The target is an RNA polymerase sigma-70 factor (ECF subfamily) from the Terrabacteria group.

Target sequence: MAGLLGLLVLTDARREARVRNGQLVPLDEQDRAGWNRALIDEGHNLVRECLTINRPGRYQILAAINAVHTDAPTASDTDWSQVIALYDQLTRLDPSPIVALNRAVAVAELDGPELALALVDRLPLTGYHAWHATRADLLRRLGRSAAAKQAYDAAIAATQNSAERAYLSRKRGHLV

Starting minibinder: SFYLEIMRAIANSSDPERAERARQILERLLKQAEEIDGGSPEKARKSLPYYLSPYHFVVYEDEQ

The predicted pose of the binder on its target:
């Protein structure tokens, strides 16, 4: 229960920063001064309790990942190597291409978008909107605007979430 | 379903105080998801992985 509650509490701590003007706000664009510090403290205490577990489960690892992000004073202070290590632990419990996709987002921040794109491109997720959205972001960061535009279009076509579609449309609209 | 896994974990908890708090927070997150998606409760449940992910655009697979 501590792991699940920790995950939910840390998610709720960012609730009011998650959406602006009907669009999902990416983690690195969120105003961290607006995060609920009491909930962050509660969630961190629950995660520390989980560190006594010899074989952590899914929720404990997910809560720990959220704790790495909420422990960073700014987005640039994020310990991406620890995020990658936690996704490696999660892969051992759940060897899923979705976990590998999440891991590649962290690789992009630690090791750059070129390596991350190579990892993402080999995943069998072409029917999944988040695969296209991740590819689009990586291609944009690499300056490959035509390919990024096509990937944003594929992501927009595949998502039913209106706030995510609005965000993706904004990102696509800023391309040259 | 990620939502069903969470509900089962809450229902099976031996810690009723933490289970109740988890349920209240889950309800709050689902209400946010419903407001954002123009929603039905079912759309909100399918959107839950978007909000639990720290990267908001990369989520657990719920239906893939």
């Amino acid at each position: 229960m501590a792991g699940l509650l920790g995950l939910l509490v840390l998610t709720d701590a960012r609730r009011e920063a998650r959406v602006r003007n009907g669009q999902l706000v990416p983690l690195d664009e969120q105003d961290r001064a607006g995060w609920n510090r009491a909930l962050i403290d509660e969630g961190h205490n629950l995660v520390r309790e989980c560190l006594t577990i010899n074989r952590p489960g899914r929720y404990q690892i997910l809560a720990a990942i959220n704790a790495v992000h909420t422990d960073a004073p700014t987005a640039s202070d994020t310990d991406w190597s620890q995020v990658i290590a936690l996704y490696d632990q999660l892969t051992r419990l759940d060897p899923s291409p979705i976990v590998a996709l999440n891991r590649a987002v962290a690789v992009a921040e630690l090791d750059g978008p070129e390596l991350a794109l190579a990892l993402v491109d080999r995943l069998p997720l072409t029917g999944y909107h988040a695969w296209h959205a991740t590819r689009a972001d990586l291609l944009r960061r690499l300056g490959r605007s035509a390919a990024a535009k096509q990937a944003y279009d594929a992501a927009i076509a595949a998502t039913q979430n209106s706030a995510e579609r609005a965000y993706l449309s904004r990102k696509r609209g800023h391309l040259v | 379903s990620f939502y069903l896994e969470i509900m089962r974990a809450i229902a099976n908890s031996s810690d009723p105080e933490r289970a109740e708090r988890a349920r209240q927070i889950l309800e709050r997150l689902l209400k946010q998801a419903e407001e954002i998606d123009g929603g039905s409760p079912e759309k909100a449940r399918k959107s839950l992985p978007y909000y639990l992910s720290p990267y908001h655009f990369v989520v657990y697979e719920d239906e893939q």

Every structure and binding outcome here is computed, and none has been checked by experiment.

Suppose we keep only mutants that improve binding. Does Y55E, H56S, Y60Q qualify?

Prediction: It doesn't; binding is flat. In the binder's C-terminal loop, E55 gives up the tyrosine's packing on target L27 and W80 but hydrogen bonds to both H69 and Y87. S56 trades packing on target L24–P26 and Y167 for a hydrogen bond to N102, and Q60 leaves target L62. Polar gains may offset lost packing. The starting design remains our template, the best so far.

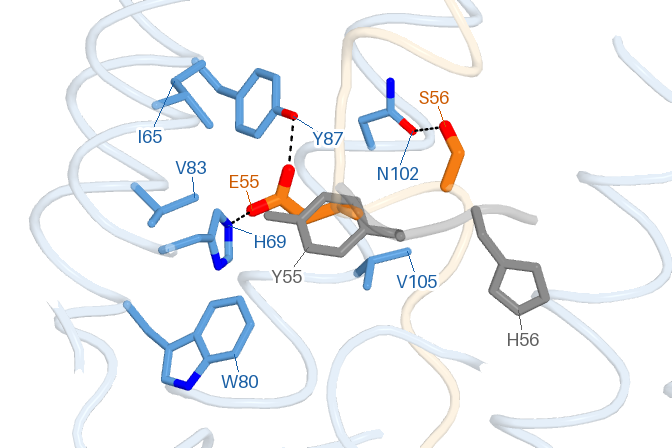
Y55E and H56S near target H69, Y87 and N102, with old side chains gray, new ones orange and target residues blue. Each close-up shows one of several predicted models, with close polar atoms joined by dashes; only those that persist from model to model count as bonds in the text.

Is the Y55E, H56S, V58F mutant worse at binding than the template?

Prediction: No, it is equivalent. E55 and S56 repeat their hydrogen bonds. Further along the loop, F58 packs on target Y128 and A130, where valine met L101 and N102. The ring finds new partners without an overall gain, so the template stays.

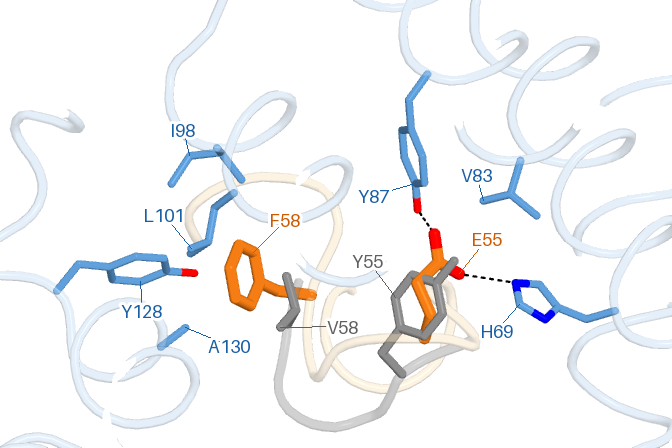
Y55E and V58F with target H69, Y87, Y128 and A130.

Do I6V, Y50F and Y60Q weaken the interaction?

Prediction: No, it is essentially unaffected. V6, in helix 1, keeps target L4 but loses Y59. F50, in helix 3, retains the ring's packing but has no hydroxyl to bond with target H129. Q60 again leaves target L62. These contacts seem dispensable here, and the template is unchanged.

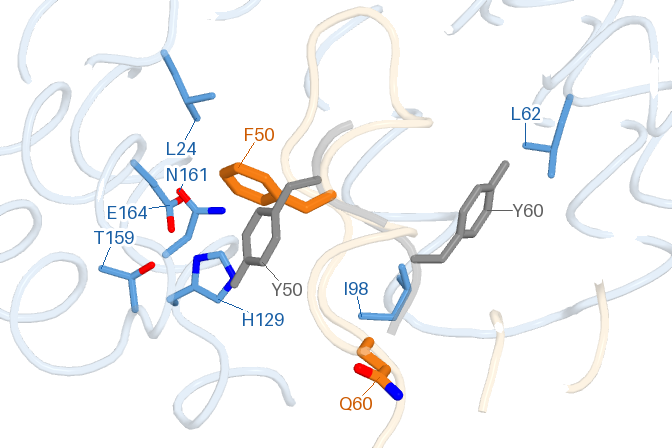
Y50F and Y60Q with target L24, L62, H129 and E164.

Is R18H, Y50T, V59S worth pursuing?

Prediction: Not for binding, which is unchanged. H18, in helix 2, still packs on target M1 and L5 but loses the salt bridge to E49. The small T50 only grazes the target, while S59 keeps the backbone hydrogen bond to target Y128, which needs no particular side chain. We keep the template.

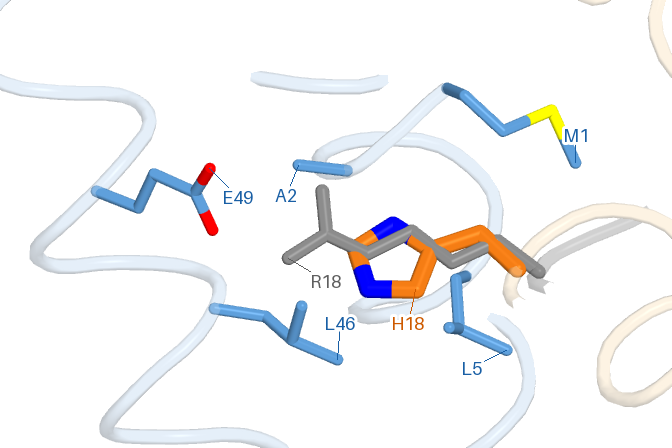
R18H beside target M1, L5 and E49.

Do D37L, P49Y and Y55E improve or worsen binding?

Prediction: They improve it, and this mutant becomes the template. L37, in helix 2, loses aspartate's hydrogen bonds to target N161 and S162. Y49, in helix 3, brushes target R58, L62, L90 and V99, where proline had no steady contact. E55 again bonds to target H69 and Y87.

The pose shifts, bringing binder L26 onto target L8 and giving binder E5 a backbone hydrogen bond to target Y59. Since Y55E also appeared in two neutral mutants, the gain may depend on the other mutations or on the combination.

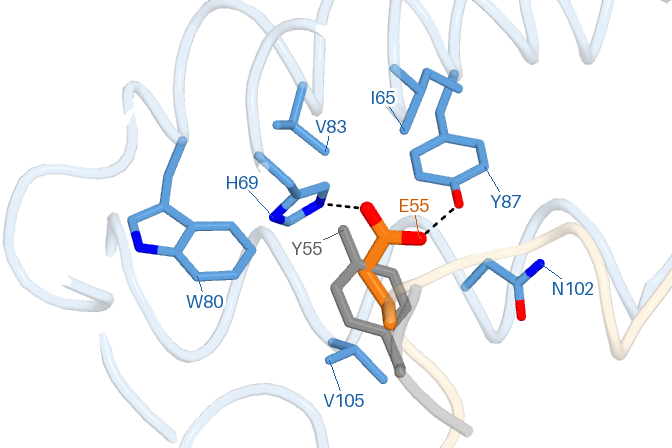
Y55E among target H69, W80, Y87 and V105.

If stronger binding is the requirement, does I6L, L26Q, Y50H qualify?

Prediction: It doesn't; binding falls sharply. L6 still packs on target L4 and Y59, though its backbone hydrogen bond to Y59 is gone. Polar Q26 leaves target L8, and H50 loses the packing on target I98. Giving up two hydrophobic contacts plausibly contributes, and all three mutations are dropped.

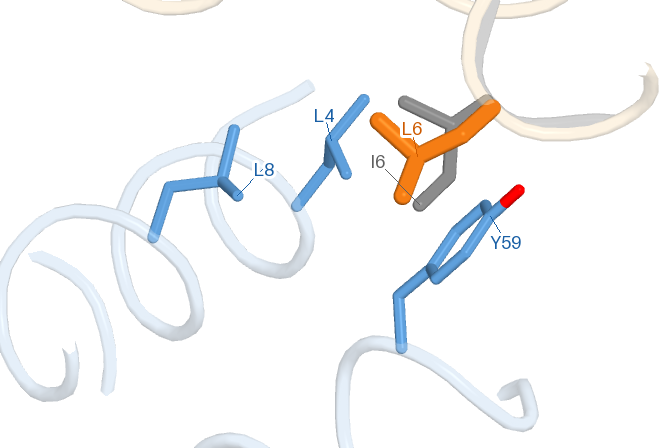
I6L beside target L4, L8 and Y59.

Is A22K, I25T, V59R a poorer binder than the template?

Prediction: Yes, far poorer, and the model cannot place it reliably, so its contacts are unknown. In the template, which stays, A22 lies near target M1, L5 and L8, I25 packs on L8, V9 and D12, and V59 skims H129 and E164. A charge and a hydroxyl on helix 2 may suit that largely hydrophobic surface badly.

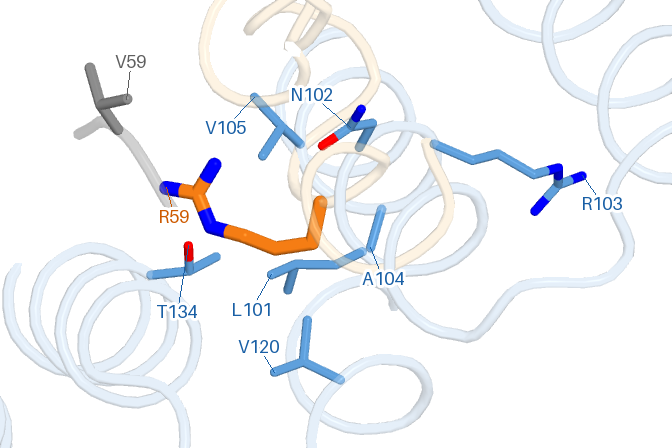
V59R laid onto the template's pose, with target L101, N102 and V105.

Do L26P, Y51L and F57D loosen the binder's hold?

Prediction: Yes, greatly. P26 still touches target L8, but proline tends to disrupt a helix. L51, in helix 3, loses packing on target T11 and the hydrogen bond to target R18. In the loop, D57 abandons target P26 and Y167 for salt bridges to R14 and R18. Those new charge pairs do not rescue the mutant, and we discard it.

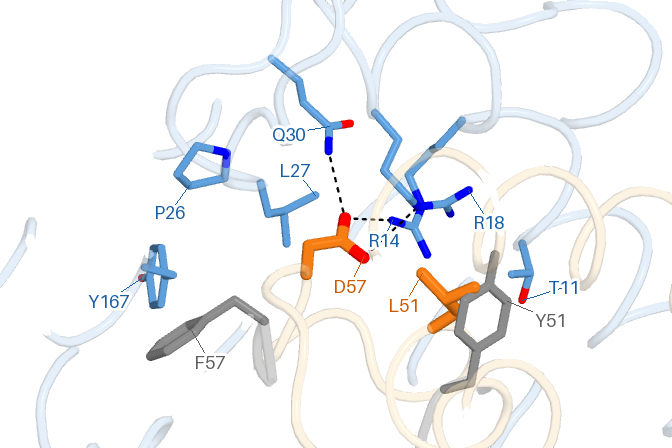
F57D and Y51L with target T11, R14, R18, P26 and Y167.

Is there a binding case for R21Y, L29H, V58L?

Prediction: No, it binds worse. On helix 2, Y21 replaces a salt bridge to target E42 with a hydrogen bond. H29 bonds to the backbone of target L8 but loses leucine's packing on L8 and R15. L58 makes only glancing contacts. Binder L26 and Y51 also lose target L8 and T11, suggesting a looser fit along that helix. The template stands.

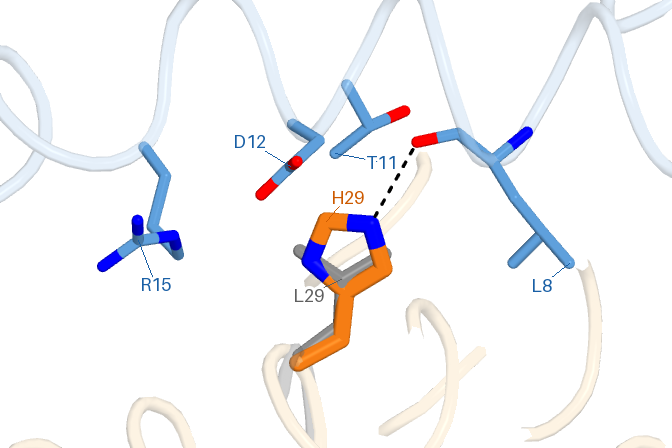
L29H facing target L8, T11, D12 and R15.

Which way do L29H, I36Y and F57M move binding?

Prediction: They worsen it. H29 again loses packing on target L8 and R15, despite bonding to L8 and R18. Y36, late in helix 2, keeps target V19 and swaps L24 for A163 and a backbone bond to S162. M57 holds target P26 but loses Y167. Added hydrogen bonds apparently cannot repay the lost packing, so nothing carries forward.

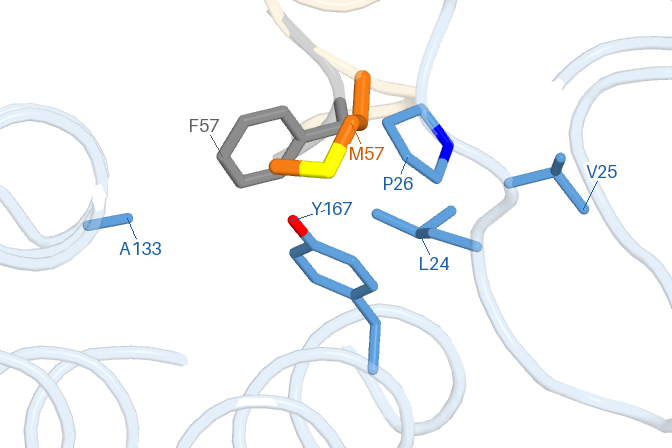
F57M near target P26 and Y167.

Does R21K, A22V, E55R earn a place by improving binding?

Prediction: It doesn't; binding goes down. K21 preserves the salt bridge to target E42, and V22 packs on target M1, L4, L5 and L8. With its charge reversed, position 55 leaves target H69 and Y87 to pair with E164, and the pose shifts. Leaving that site may be the cost, though the bulkier V22 could share the blame.

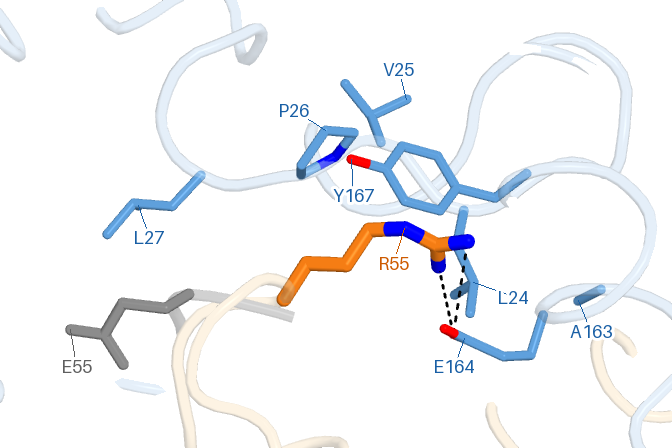
E55R near target E164, with the old binder laid onto the new pose.

Does I6Y, I25V, L29H bind less well than the template?

Prediction: Yes, much less well, and it is set aside. Y6 keeps target L4 and Y59 without the backbone hydrogen bond, V25 keeps all of isoleucine's partners, and H29 loses target R15. These modest changes hardly explain so large a drop. Still, all three mutants carrying L29H fare worse, which suggests leucine fits better there.

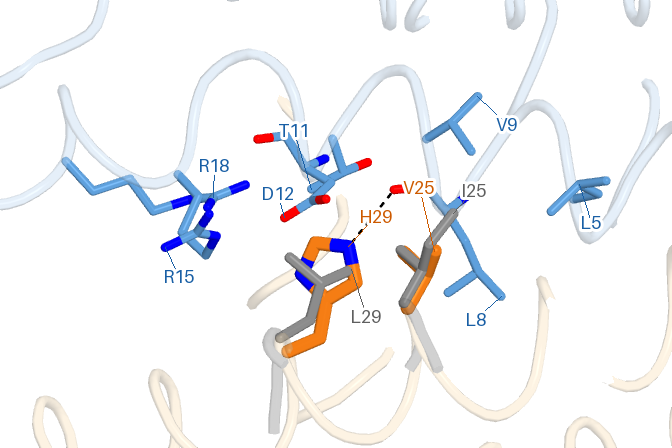
L29H and I25V against target L8, V9, T11 and D12.

Is the interaction weakened by A9S, I36D and Y51F?

Prediction: Yes, it is. S9, in helix 1, gains a hydrogen bond to target Y59, but charged D36 loses target L24. F51 loses target T11 and bonds to target R18 only through its backbone, while binder Q32 loses its own bond to that arginine. The losses around the arginine may outweigh the gain, and the template stays.

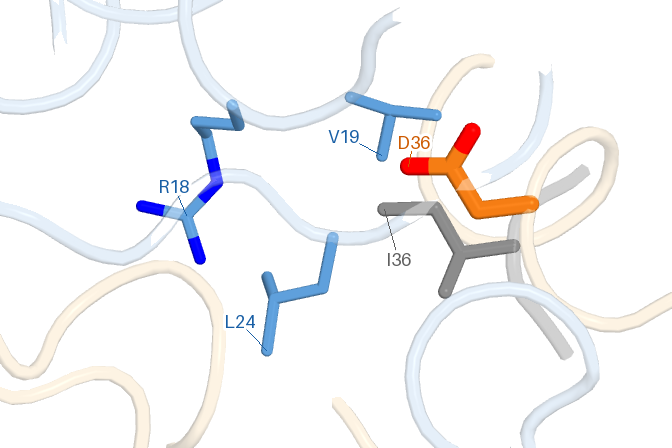
I36D near target R18, V19 and L24.

Should we pursue A22F, L37T, V58Q for binding?

Prediction: No, it binds worse. F22 packs on target L4, L5 and L8, while T37 and Q58 make only faint contact, like the residues they replace. The pose shifts, and binder E5 loses its salt bridge to target R58 and its backbone bond to Y59. Extra bulk at position 22 may displace helix 1.

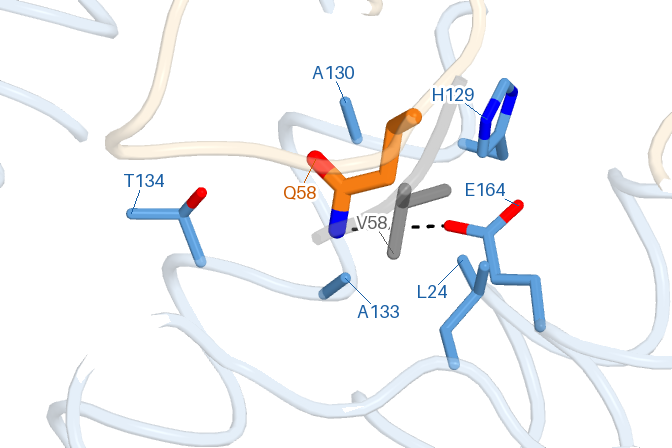
V58Q near target H129 and E164.

Do I6P, P54L and E55D help or harm binding?

Prediction: They harm it. P6, another proline within a helix, loses target Y59. L54 gives up the loop proline's packing on target I65, N66 and H69. The shorter D55 leaves target H69 and Y87 for salt bridges to R14 and R18 as the pose shifts. The loop seems to have lost its anchor, so we retain the template.

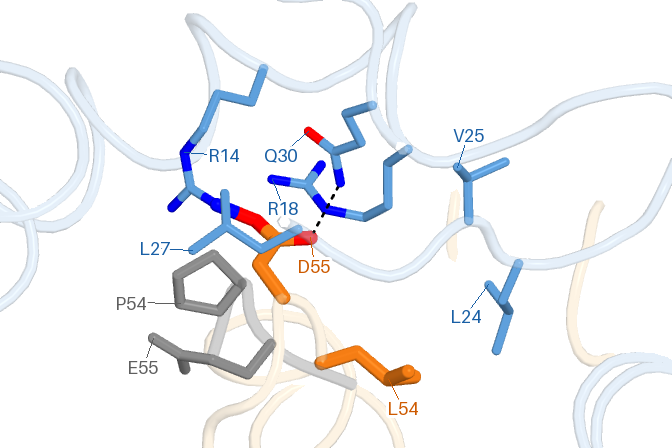
E55D and P54L with target R14, R18 and Q30, the old binder laid onto the new pose.

Judged on improved binding alone, does I6V, V58F, Q64W qualify?

Prediction: It qualifies; binding goes up, and all three mutations are kept. V6 packs on target L4 and Y59. F58 packs on target E164 and makes backbone hydrogen bonds to H129 and E164, where valine scarcely reached the target. W64 lays a broad ring on target G127 and Y128, where glutamine had no lasting contact. The aromatics may secure the tail, but I6V and V58F each appeared in a neutral mutant and Q64W is never tested alone, so credit is shared.

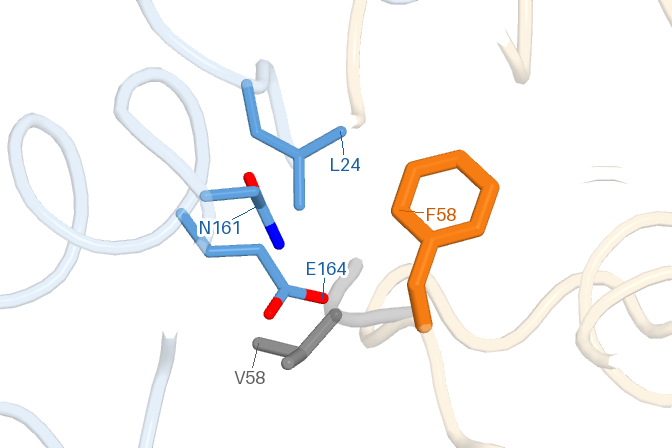
V58F near target L24, N161 and E164, with the old binder laid onto the new pose.

The best design overall carries I6V, D37L, P49Y, Y55E, V58F and Q64W, and its predicted interface is confident: SFYLEVMRAIANSSDPERAERARQILERLLKQAEEILGGSPEKARKSLYYYLSPEHFFVYEDEW

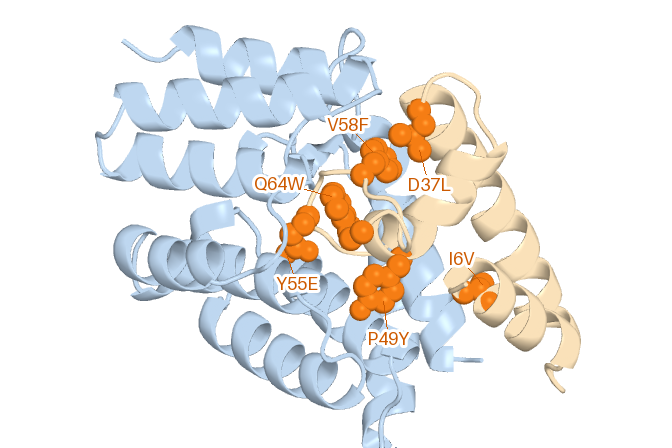
The final complex, target pale blue and binder pale orange, with side chains changed from the start as orange spheres.

So what does this target want? The predictions favor aliphatic side chains along its first helix: binder V6 on target L4, and I25, L26 and L29 around target L8, with a small alanine at binder position 22. Polar contacts flank these, with binder E5, R21 and R28 pairing with target R58, E42 and D12. Binder Q32 and Y51 hydrogen bond to target R18, and that tyrosine also packs on target T11.

Further along, they favor binder Y49 against target L62 and D94, P54 against target I65, N66 and H69, and E55 bonded to target Y87. Aromatics at binder positions 57, 58 and 64 cover target Y167, E164 and Y128.

They disfavor new prolines in helices 1 and 2, polar replacements at binder positions 25, 26 and 29, larger residues at 22, and mutations that draw position 55 away from target Y87. Because the mutations always come in threes, each preference is an inference.